The starting design was an 89-residue minibinder set against a bacterial DUF427 domain-containing protein.

Target sequence: MVVRVGDKVIADTTDALTLQEATYPPVYYIPLSDVDESALQRTDHSTYCPYKGDASYYSIGDLENVVWSYETPYPEVAPIEKRVAFYTNKVELTVVNTD

Starting binder: QKRELRFEETFEEDGSTYKLDIYELKDKKGDTYAKVFLDKKNEKKSERTLYIMPFPKSRLREELLKLLKSAKLSKELAEKIMKEVEKEQ

Modelled complex:
């Protein structure tokens, strides 16, 4: 799985976690270790989810708050810890089959 | 609104491990809802899917069986799990 903004690769992973919440589209949580962290600027924006906890946000250049993370997720969703998700209408996300 | 853990078990099938957690809580009207968390992991394939499904408790059998089918559990295992869940309700 590869995430791009323009020609720049922001993330490249084989270890994405799929979060399937109710009838919503799936959200991919990518290990932060597979992200170019130098491309992310943490902001002071935050939101709350009663299932997951407090979300922190990052910008990519001029794309404001297009990345989020649950840095201290509730225990039931602990597997999303140390992972980030992207607004797929703001970045290019491509699933690559390499198996 | 205080949630209560009603079921917690792990299962294995076809190289995947599953952790099923079911919580129960009441809304402001006193209606009872279930929150189901299913963590499906296959380490050999490096695959992990976490399912989160809230629904009215009156729909537990229908919605849980649908979730287990969507996660690709066999019919036999899904019915066994459903029976175990129903014993603890």
């Amino acid at each position: 799985m590869v995430v791009r903004v323009g020609d720049k690769v922001i993330a490249d992973t084989t270890d994405a976690l799929t979060l399937q919440e109710a009838t919503y589209p799936p959200v991919y949580y990518i290990p932060l270790s597979d992200v170019d962290e130098s491309a992310l600027q943490r902001t002071d924006h935050s939101t709350y989810c009663p299932y997951k906890g407090d979300a922190s946000y990052y910008s990519i250049g001029d794309l404001e708050n297009v990345v989020w993370s649950y840095e201290t997720p509730y225990p039931e969703v602990a597997p999303i810890e140390k992972r980030v998700a992207f607004y797929t209408n703001k970045v290019e996300l491509t699933v690559v089959n390499t198996d | 609104q205080k949630r209560e853990l009603r079921f917690e078990e792990t299962f294995e099938e076809d190289g995947s491990t599953y952790k099923l957690d079911i919580y129960e809580l009441k809304d402001k009207k006193g209606d009872t809802y279930a929150k189901v968390f299913l963590d499906k992991k296959n380490e050999k394939k490096s695959e992990r899917t976490l399912y989160i499904m809230p629904f009215p408790k009156s729909r537990l059998r229908e919605e849980l069986l649908k979730l287990l089918k969507s996660a690709k559990l066999s019919k036999e295992l899904a019915e066994k799990i459903m029976k175990e869940v129903e014993k603890e309700q």

Every structure and binding outcome here came from prediction, and none was measured.

The binder laid its fourth strand alongside a target strand, with the backbones of binder Arg48, Leu50 and Ile52 hydrogen bonding along target Thr18, Gln20 and Ala22. Arg48 rested on target Leu17 and Pro79, Leu50 on target Leu19 and Val77, and Ile52 on target Leu19 and Glu21. Nearby, binder Arg3, Tyr23 and Phe37 gathered around the target loop residue Glu76, while binder Lys35 met target Tyr51.

## Round 1

Together, F37W, R48E, L50D and M53Q were predicted to diminish binding sharply. The binder lost its strand pairing at positions 48 and 50 and took a different pose. Trp37 now lay against target Tyr24 and Pro25, Asp50 hydrogen bonded to target Asn89, Gln53 met target Thr47, Tyr57 and Trp68, and Glu48 had no lasting partner. A carboxylate probably suited the nonpolar site of Leu50 poorly, though any of the mutations could have contributed.

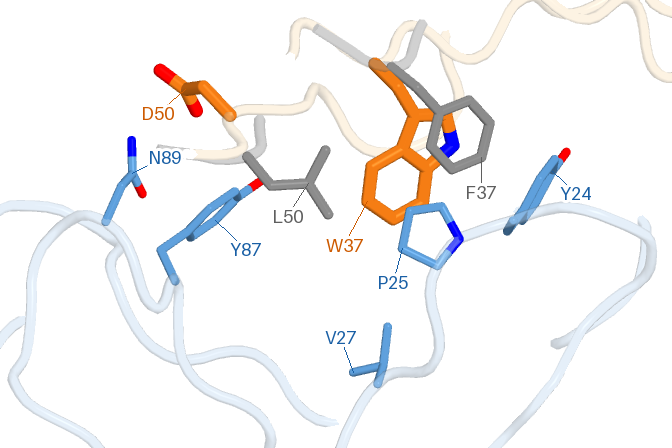
L50D and F37W near target Tyr24, Pro25 and Asn89, with the old binder laid onto the new pose, old side chains gray, new ones orange and target residues blue. Throughout, dashed lines are the polar contacts of just the one model drawn; some don't hold up in repeat predictions, and the text doesn't count them.

## Round 2

R48A alone came out far behind in the prediction. Arginine had covered target Leu17 and Pro79 at one end of the paired strand, and with alanine the binder could not be placed reliably. Alanine can make the same backbone hydrogen bonds, so the loss of side-chain packing was the likelier cause.

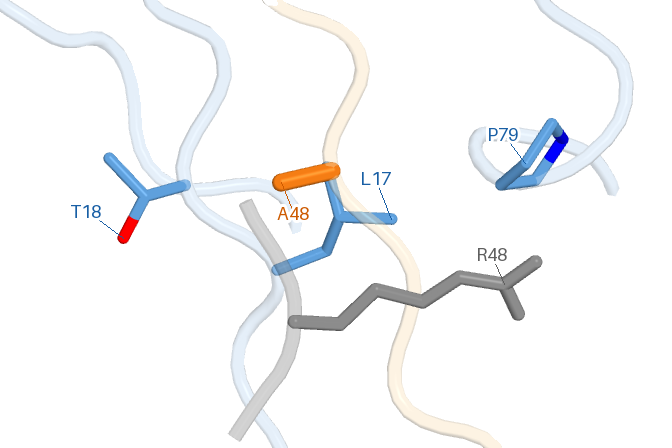
R48A beside target Leu17, Thr18 and Pro79, with the variant laid onto the earlier pose.

## Round 3

I52T was predicted to be strongly deleterious. Isoleucine had sat against target Leu19 and Glu21, whereas the threonine variant found no convincing orientation. Threonine keeps the branching that favors strands but is smaller and more polar, which suggested a need for hydrophobic bulk here.

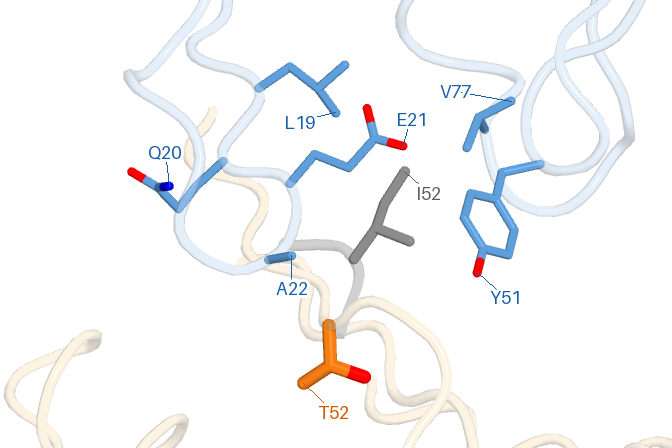
I52T on the earlier pose, near target Leu19, Glu21, Tyr51 and Val77.

## Round 4

The variant carrying R48S, L50T and P54V was expected to be a much weaker binder. No dependable pose emerged. Small polar residues had replaced the side chains covering target Leu17, Leu19, Val77 and Pro79, plausibly leaving that patch poorly matched. Binder Pro54 had only grazed target Ala22 and Tyr51, but its share of the loss could not be separated.

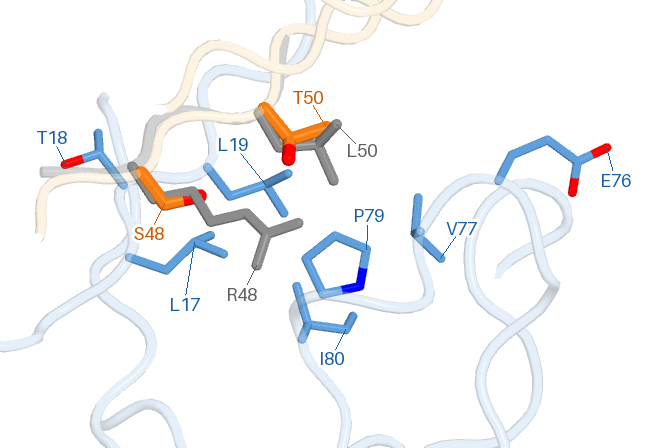
L50T and R48S on the earlier pose, facing target Leu17, Leu19, Val77 and Pro79.

## Round 5

S70Q was predicted to boost binding and became the incumbent. In the binder's first helix, serine had made no consistent contact, while the longer glutamine just reached target Gln20. The added polar reach may have helped, although so faint a contact explained little.

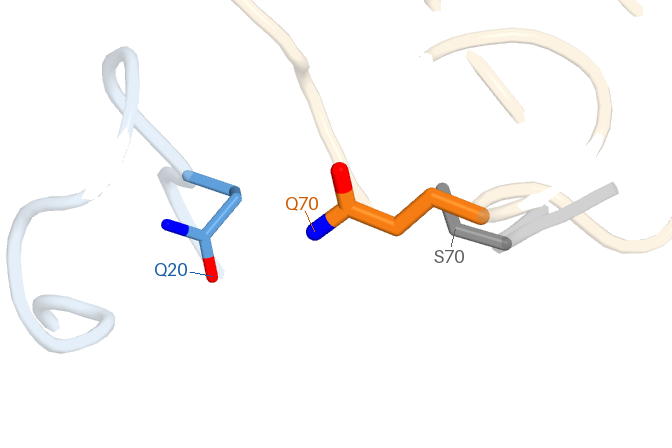
S70Q next to target Gln20.

## Round 6

Combining K35I, F37Y, L50Q and the reversion Q70S was predicted to be very harmful. In the incumbent, Lys35 had met target Tyr51, Phe37 target Glu76 and Val77, and Leu50 target Leu19 and Val77. The variant had no trustworthy placement. A polar amide at the hydrophobic position 50 was one plausible cause, confounded by the other changes, including the loss of Gln70.

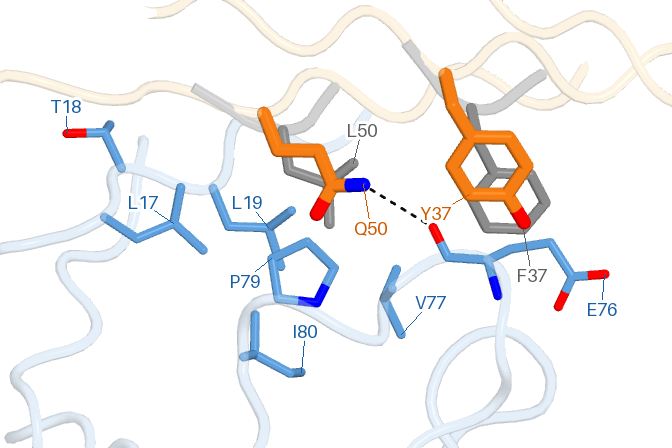
L50Q and F37Y near target Leu19, Glu76 and Val77.

## Round 7

With Q1N, the design fell far behind the incumbent in the prediction. Neither glutamine nor asparagine at the binder's N-terminus held on to the target. Elsewhere, binder Tyr23 lost its hydrogen bond to target Glu76, but the contacts did not account for so large a drop.

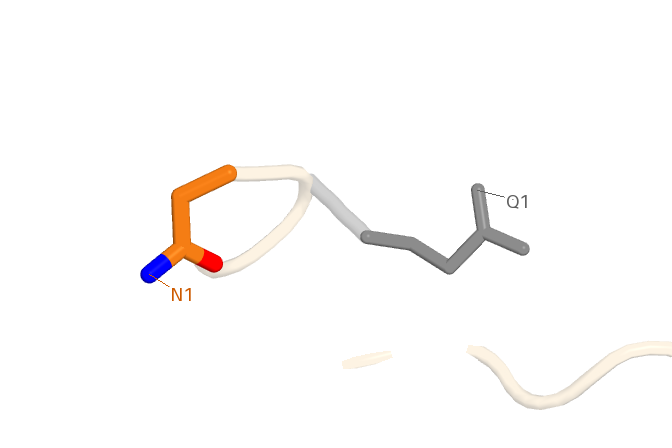
Q1N with the old binder laid onto the new pose and no target residue close enough to draw.

## Round 8

F37V, N42D, K72G and E79K were predicted to be neutral as a set, and the incumbent stayed. Of these binder positions, only 37 touched the target, where valine kept Glu76 but no longer reached Val77. Target Glu76 gained a salt bridge from binder Lys35 and lost its hydrogen bond from binder Tyr23, perhaps an even trade. Binder Arg48 also came near the like charge of target Arg83.

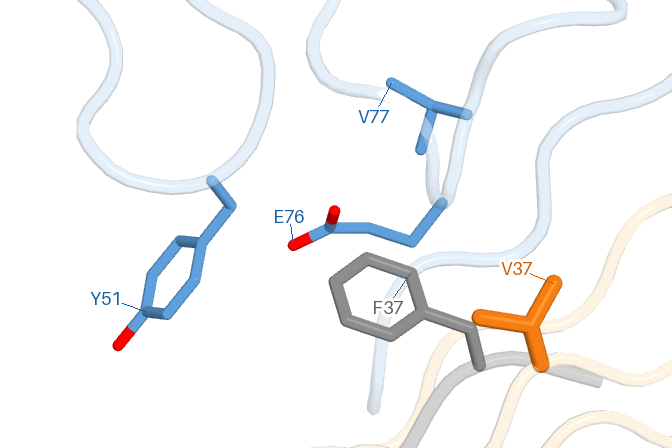
F37V with target Tyr51, Glu76 and Val77.

## Round 9

On its own, F37V was predicted to be harmless, though it was not adopted. Valine again gave up target Val77, and target Glu76 again exchanged the Tyr23 hydrogen bond for a Lys35 salt bridge. Binder Leu50 gained target Pro79, while binder Ile52 and Pro54 drew away from target Glu21 and Tyr51, respectively. The aromatic ring on the third strand appeared dispensable.

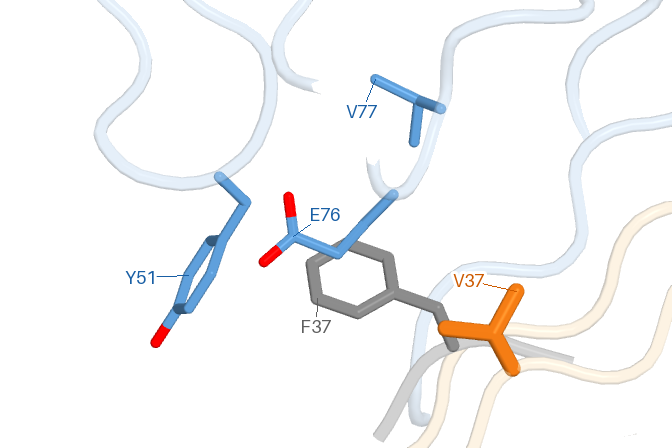
The single mutation F37V beside target Tyr51, Glu76 and Val77.

## Round 10

Y23R, L50F and I52N together were predicted to diminish binding greatly. The binder's position became uncertain. Tyr23 had hydrogen bonded to target Glu76, Leu50 had fitted against target Leu19 and Val77, and Ile52 had nestled among target Leu19, Glu21, Tyr51 and Val77. Asparagine at 52 echoed the polar substitution of round 3, and phenylalanine may have crowded position 50, but neither was isolated.

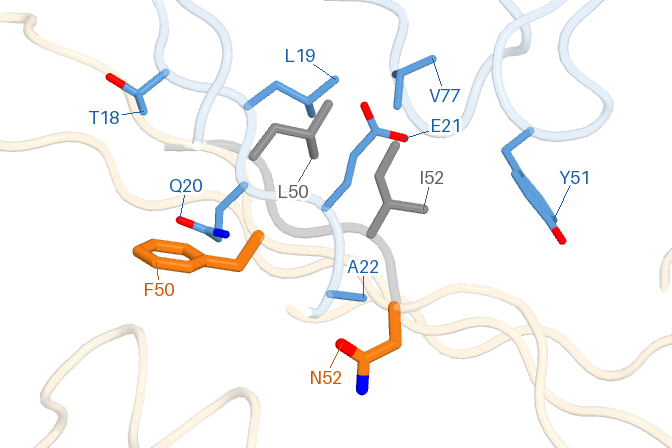
I52N and L50F against target Leu19, Glu21, Tyr51 and Val77.

## Round 11

The combination of Q1N, K35L and K72G came out ahead in the prediction, and all three passed into the incumbent. Asn1 now hydrogen bonded to the backbone of target Pro50, as did binder Arg3, and binder Thr49 gained contact with target Gln20. Leu35 took over from lysine against target Tyr51, offering the ring an uncharged, nonpolar partner. Position 72 stayed off the interface. Since Q1N alone had fared badly, its effect seemed to depend on the accompanying mutations.

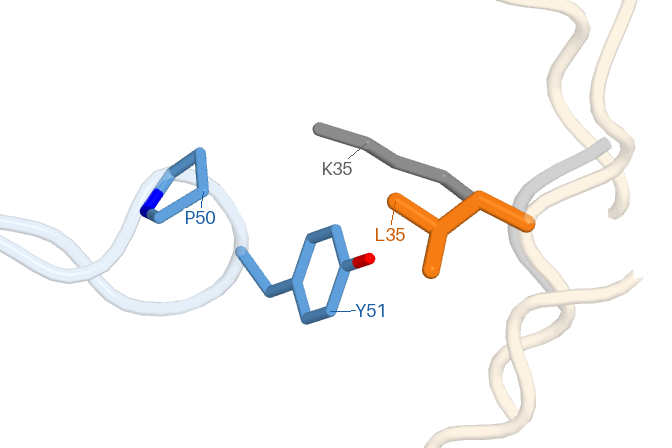
K35L beside target Pro50 and Tyr51.

## Round 12

P54A was predicted to be deleterious. At the end of the fourth strand, proline had leaned on target Ala22 and Tyr51, whereas alanine merely brushed the tyrosine. Binder Thr49 also lost target Gln20, and binder Ile52 lost target Val77, so the rigid proline ring may have helped seat the whole strand.

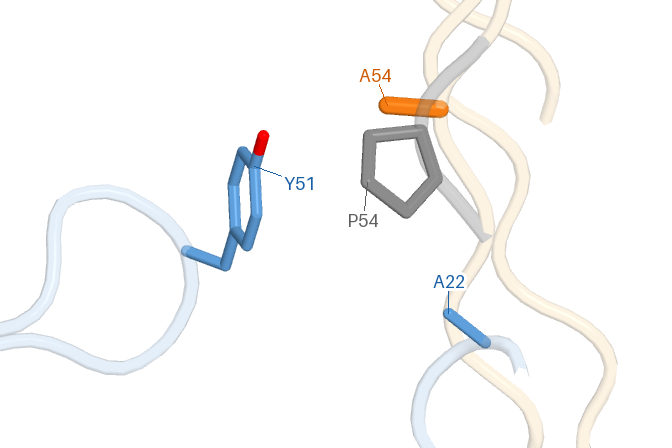
P54A near target Ala22 and Tyr51.

## Round 13

R3A, G15D, Y33E and F37V were jointly predicted to be beneficial, giving a new incumbent. On the third strand, Glu33 lay against target Tyr51 and hydrogen bonded to it, where Tyr33 had made no stable contact. Ala3 gave up arginine's salt bridge to target Glu76 and its bond to target Pro50, and simply rested on Glu76. Val37 only skimmed that glutamate, and Asp15 stayed clear of the target.

Binder Leu25 also gained target Tyr51, Leu35 gained target Glu76, and Asn1 added a backbone hydrogen bond with target Tyr74. In exchange, binder Tyr23 lost its hydrogen bond, Leu50 left target Val77, and Ile52 left target Tyr51. The new contacts around that tyrosine may have outweighed the losses, but no single mutation could be credited.

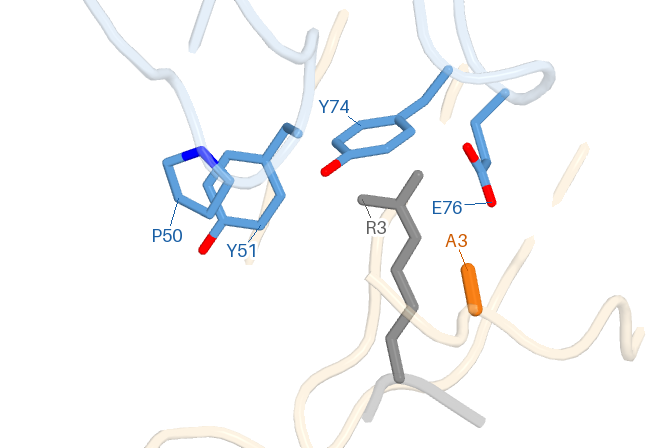
R3A among target Pro50, Tyr51, Tyr74 and Glu76.

## Round 14

A3V, L25M, E33D and L50V produced what was expected to be a weaker binder. Val3, Met25 and Val50 retained the partners of the residues they replaced. Asp33, one methylene shorter than glutamate, lost hold of target Tyr51, and a hydrogen bond that binder Gln70 had by now formed with target Gln20 disappeared. Insufficient reach at position 33 was a reasonable, unproven explanation.

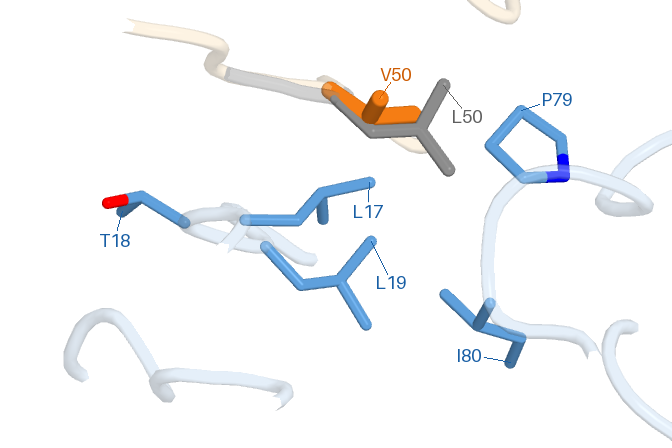
L50V facing target Leu17, Leu19 and Pro79.

## Round 15

M53Q came out level in the prediction and was not carried forward. Like methionine, glutamine lay against target Ala22, and it added a hydrogen bond to that residue's backbone. The bond may only have repaid the cost of taking the amide out of water.

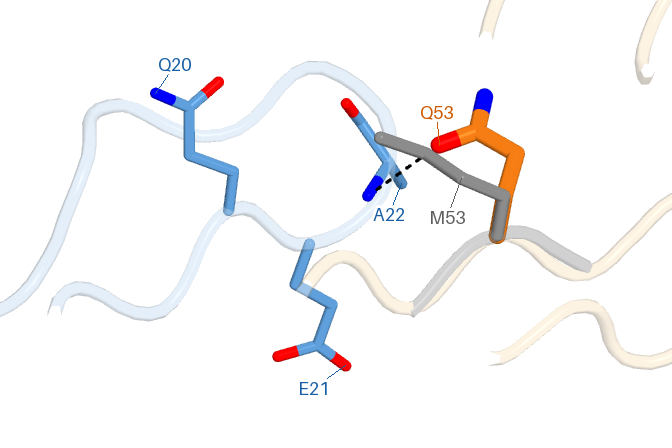
M53Q alongside target Gln20, Glu21 and Ala22.

## Round 16

Introducing N1Y, E33D and Y51E was predicted to be highly deleterious. Tyr1 spread over target Pro50, Tyr51 and Tyr74 but lacked asparagine's hydrogen bonds. Binder Glu51 still touched target Gln20, as binder Tyr51 had. As in round 14, Asp33 failed to engage target Tyr51, and binder Gln70 lost its bond to target Gln20. The drop probably reflected several lost polar contacts at once.

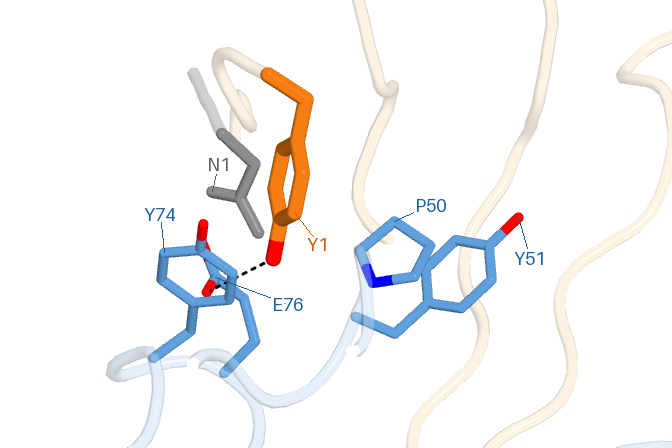
N1Y near target Pro50, Tyr51, Tyr74 and Glu76.

## Round 17

R48Q was predicted to be neutral, leaving the incumbent in place. Glutamine preserved the contact with target Leu17 and the backbone bond to target Thr18, while shedding both the contact with target Pro79 and the like-charge approach to target Arg83. Set beside R48A in the starting design, this suggested that side-chain length mattered more than positive charge.

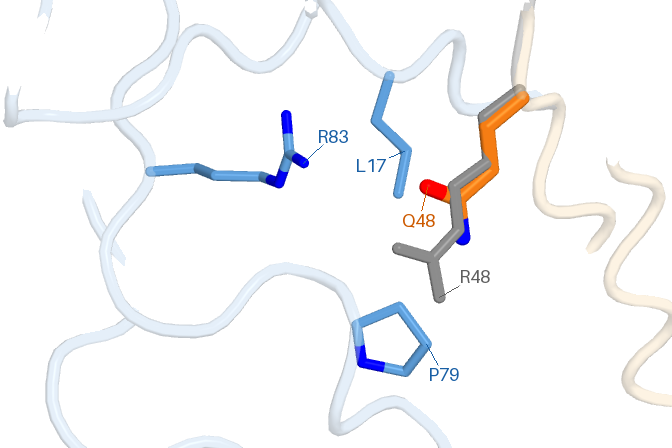
R48Q with target Leu17, Pro79 and Arg83.

## Round 18

A3W, R48N and M53A were predicted to diminish binding and were not kept. Trp3 reached target Tyr51 as well as Glu76, but binder Asn1 lost its hold on target Pro50 and Tyr74, possibly displaced by the bulky indole. Asn48 kept target Leu17 and Thr18 while losing Pro79, and Ala53 scarcely reached target Ala22. Any of these changes could have mattered.

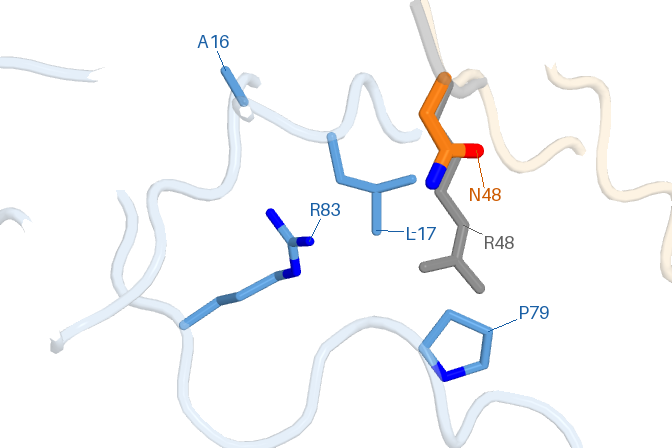
R48N beside target Ala16, Leu17, Pro79 and Arg83.

## The final design

The best design was the incumbent from round 13, carrying Q1N, R3A, G15D, Y33E, K35L, F37V, S70Q and K72G. It was expected to be a much stronger binder than the starting design, and its interface was modelled with confidence.

Final binder: NKAELRFEETFEEDDSTYKLDIYELKDKKGDTEALVVLDKKNEKKSERTLYIMPFPKSRLREELLKLLKQAGLSKELAEKIMKEVEKEQ

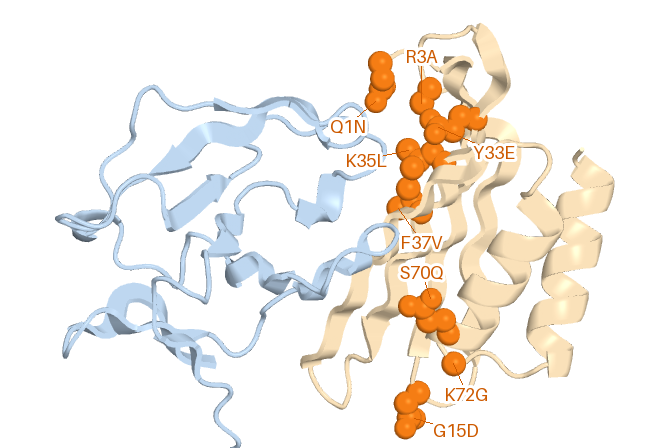
The final complex, with the target pale blue, the binder pale orange and side chains that differ from the start as orange spheres.

## What the target wants

The predictions favored a binder strand paired with the target backbone from Thr18 to Ala22, with side chains covering the hydrophobic surface of target Leu17, Leu19, Val77 and Pro79. On the binder, that meant aliphatic Leu50 and Ile52, a long residue such as arginine or glutamine at 48, and proline at 54. Position 53 accepted methionine or glutamine, and position 37 phenylalanine or valine.

Around this core, the preferred design surrounded target Tyr51 with binder Leu25, Leu35 and a hydrogen-bonding Glu33. It also placed Asn1 against target Pro50 and Tyr74, a small residue at 3, and Gln70 within reach of target Gln20. Of these, only Gln70 showed a predicted benefit on its own. A salt bridge to target Glu76 appeared unnecessary.

The predictions most clearly disfavored alanine at binder positions 48 and 54 and threonine at 52. On evidence from combined mutations only, they also argued against polar or charged residues at 50, the shorter aspartate at 33, and bulky aromatics at 1 or 3.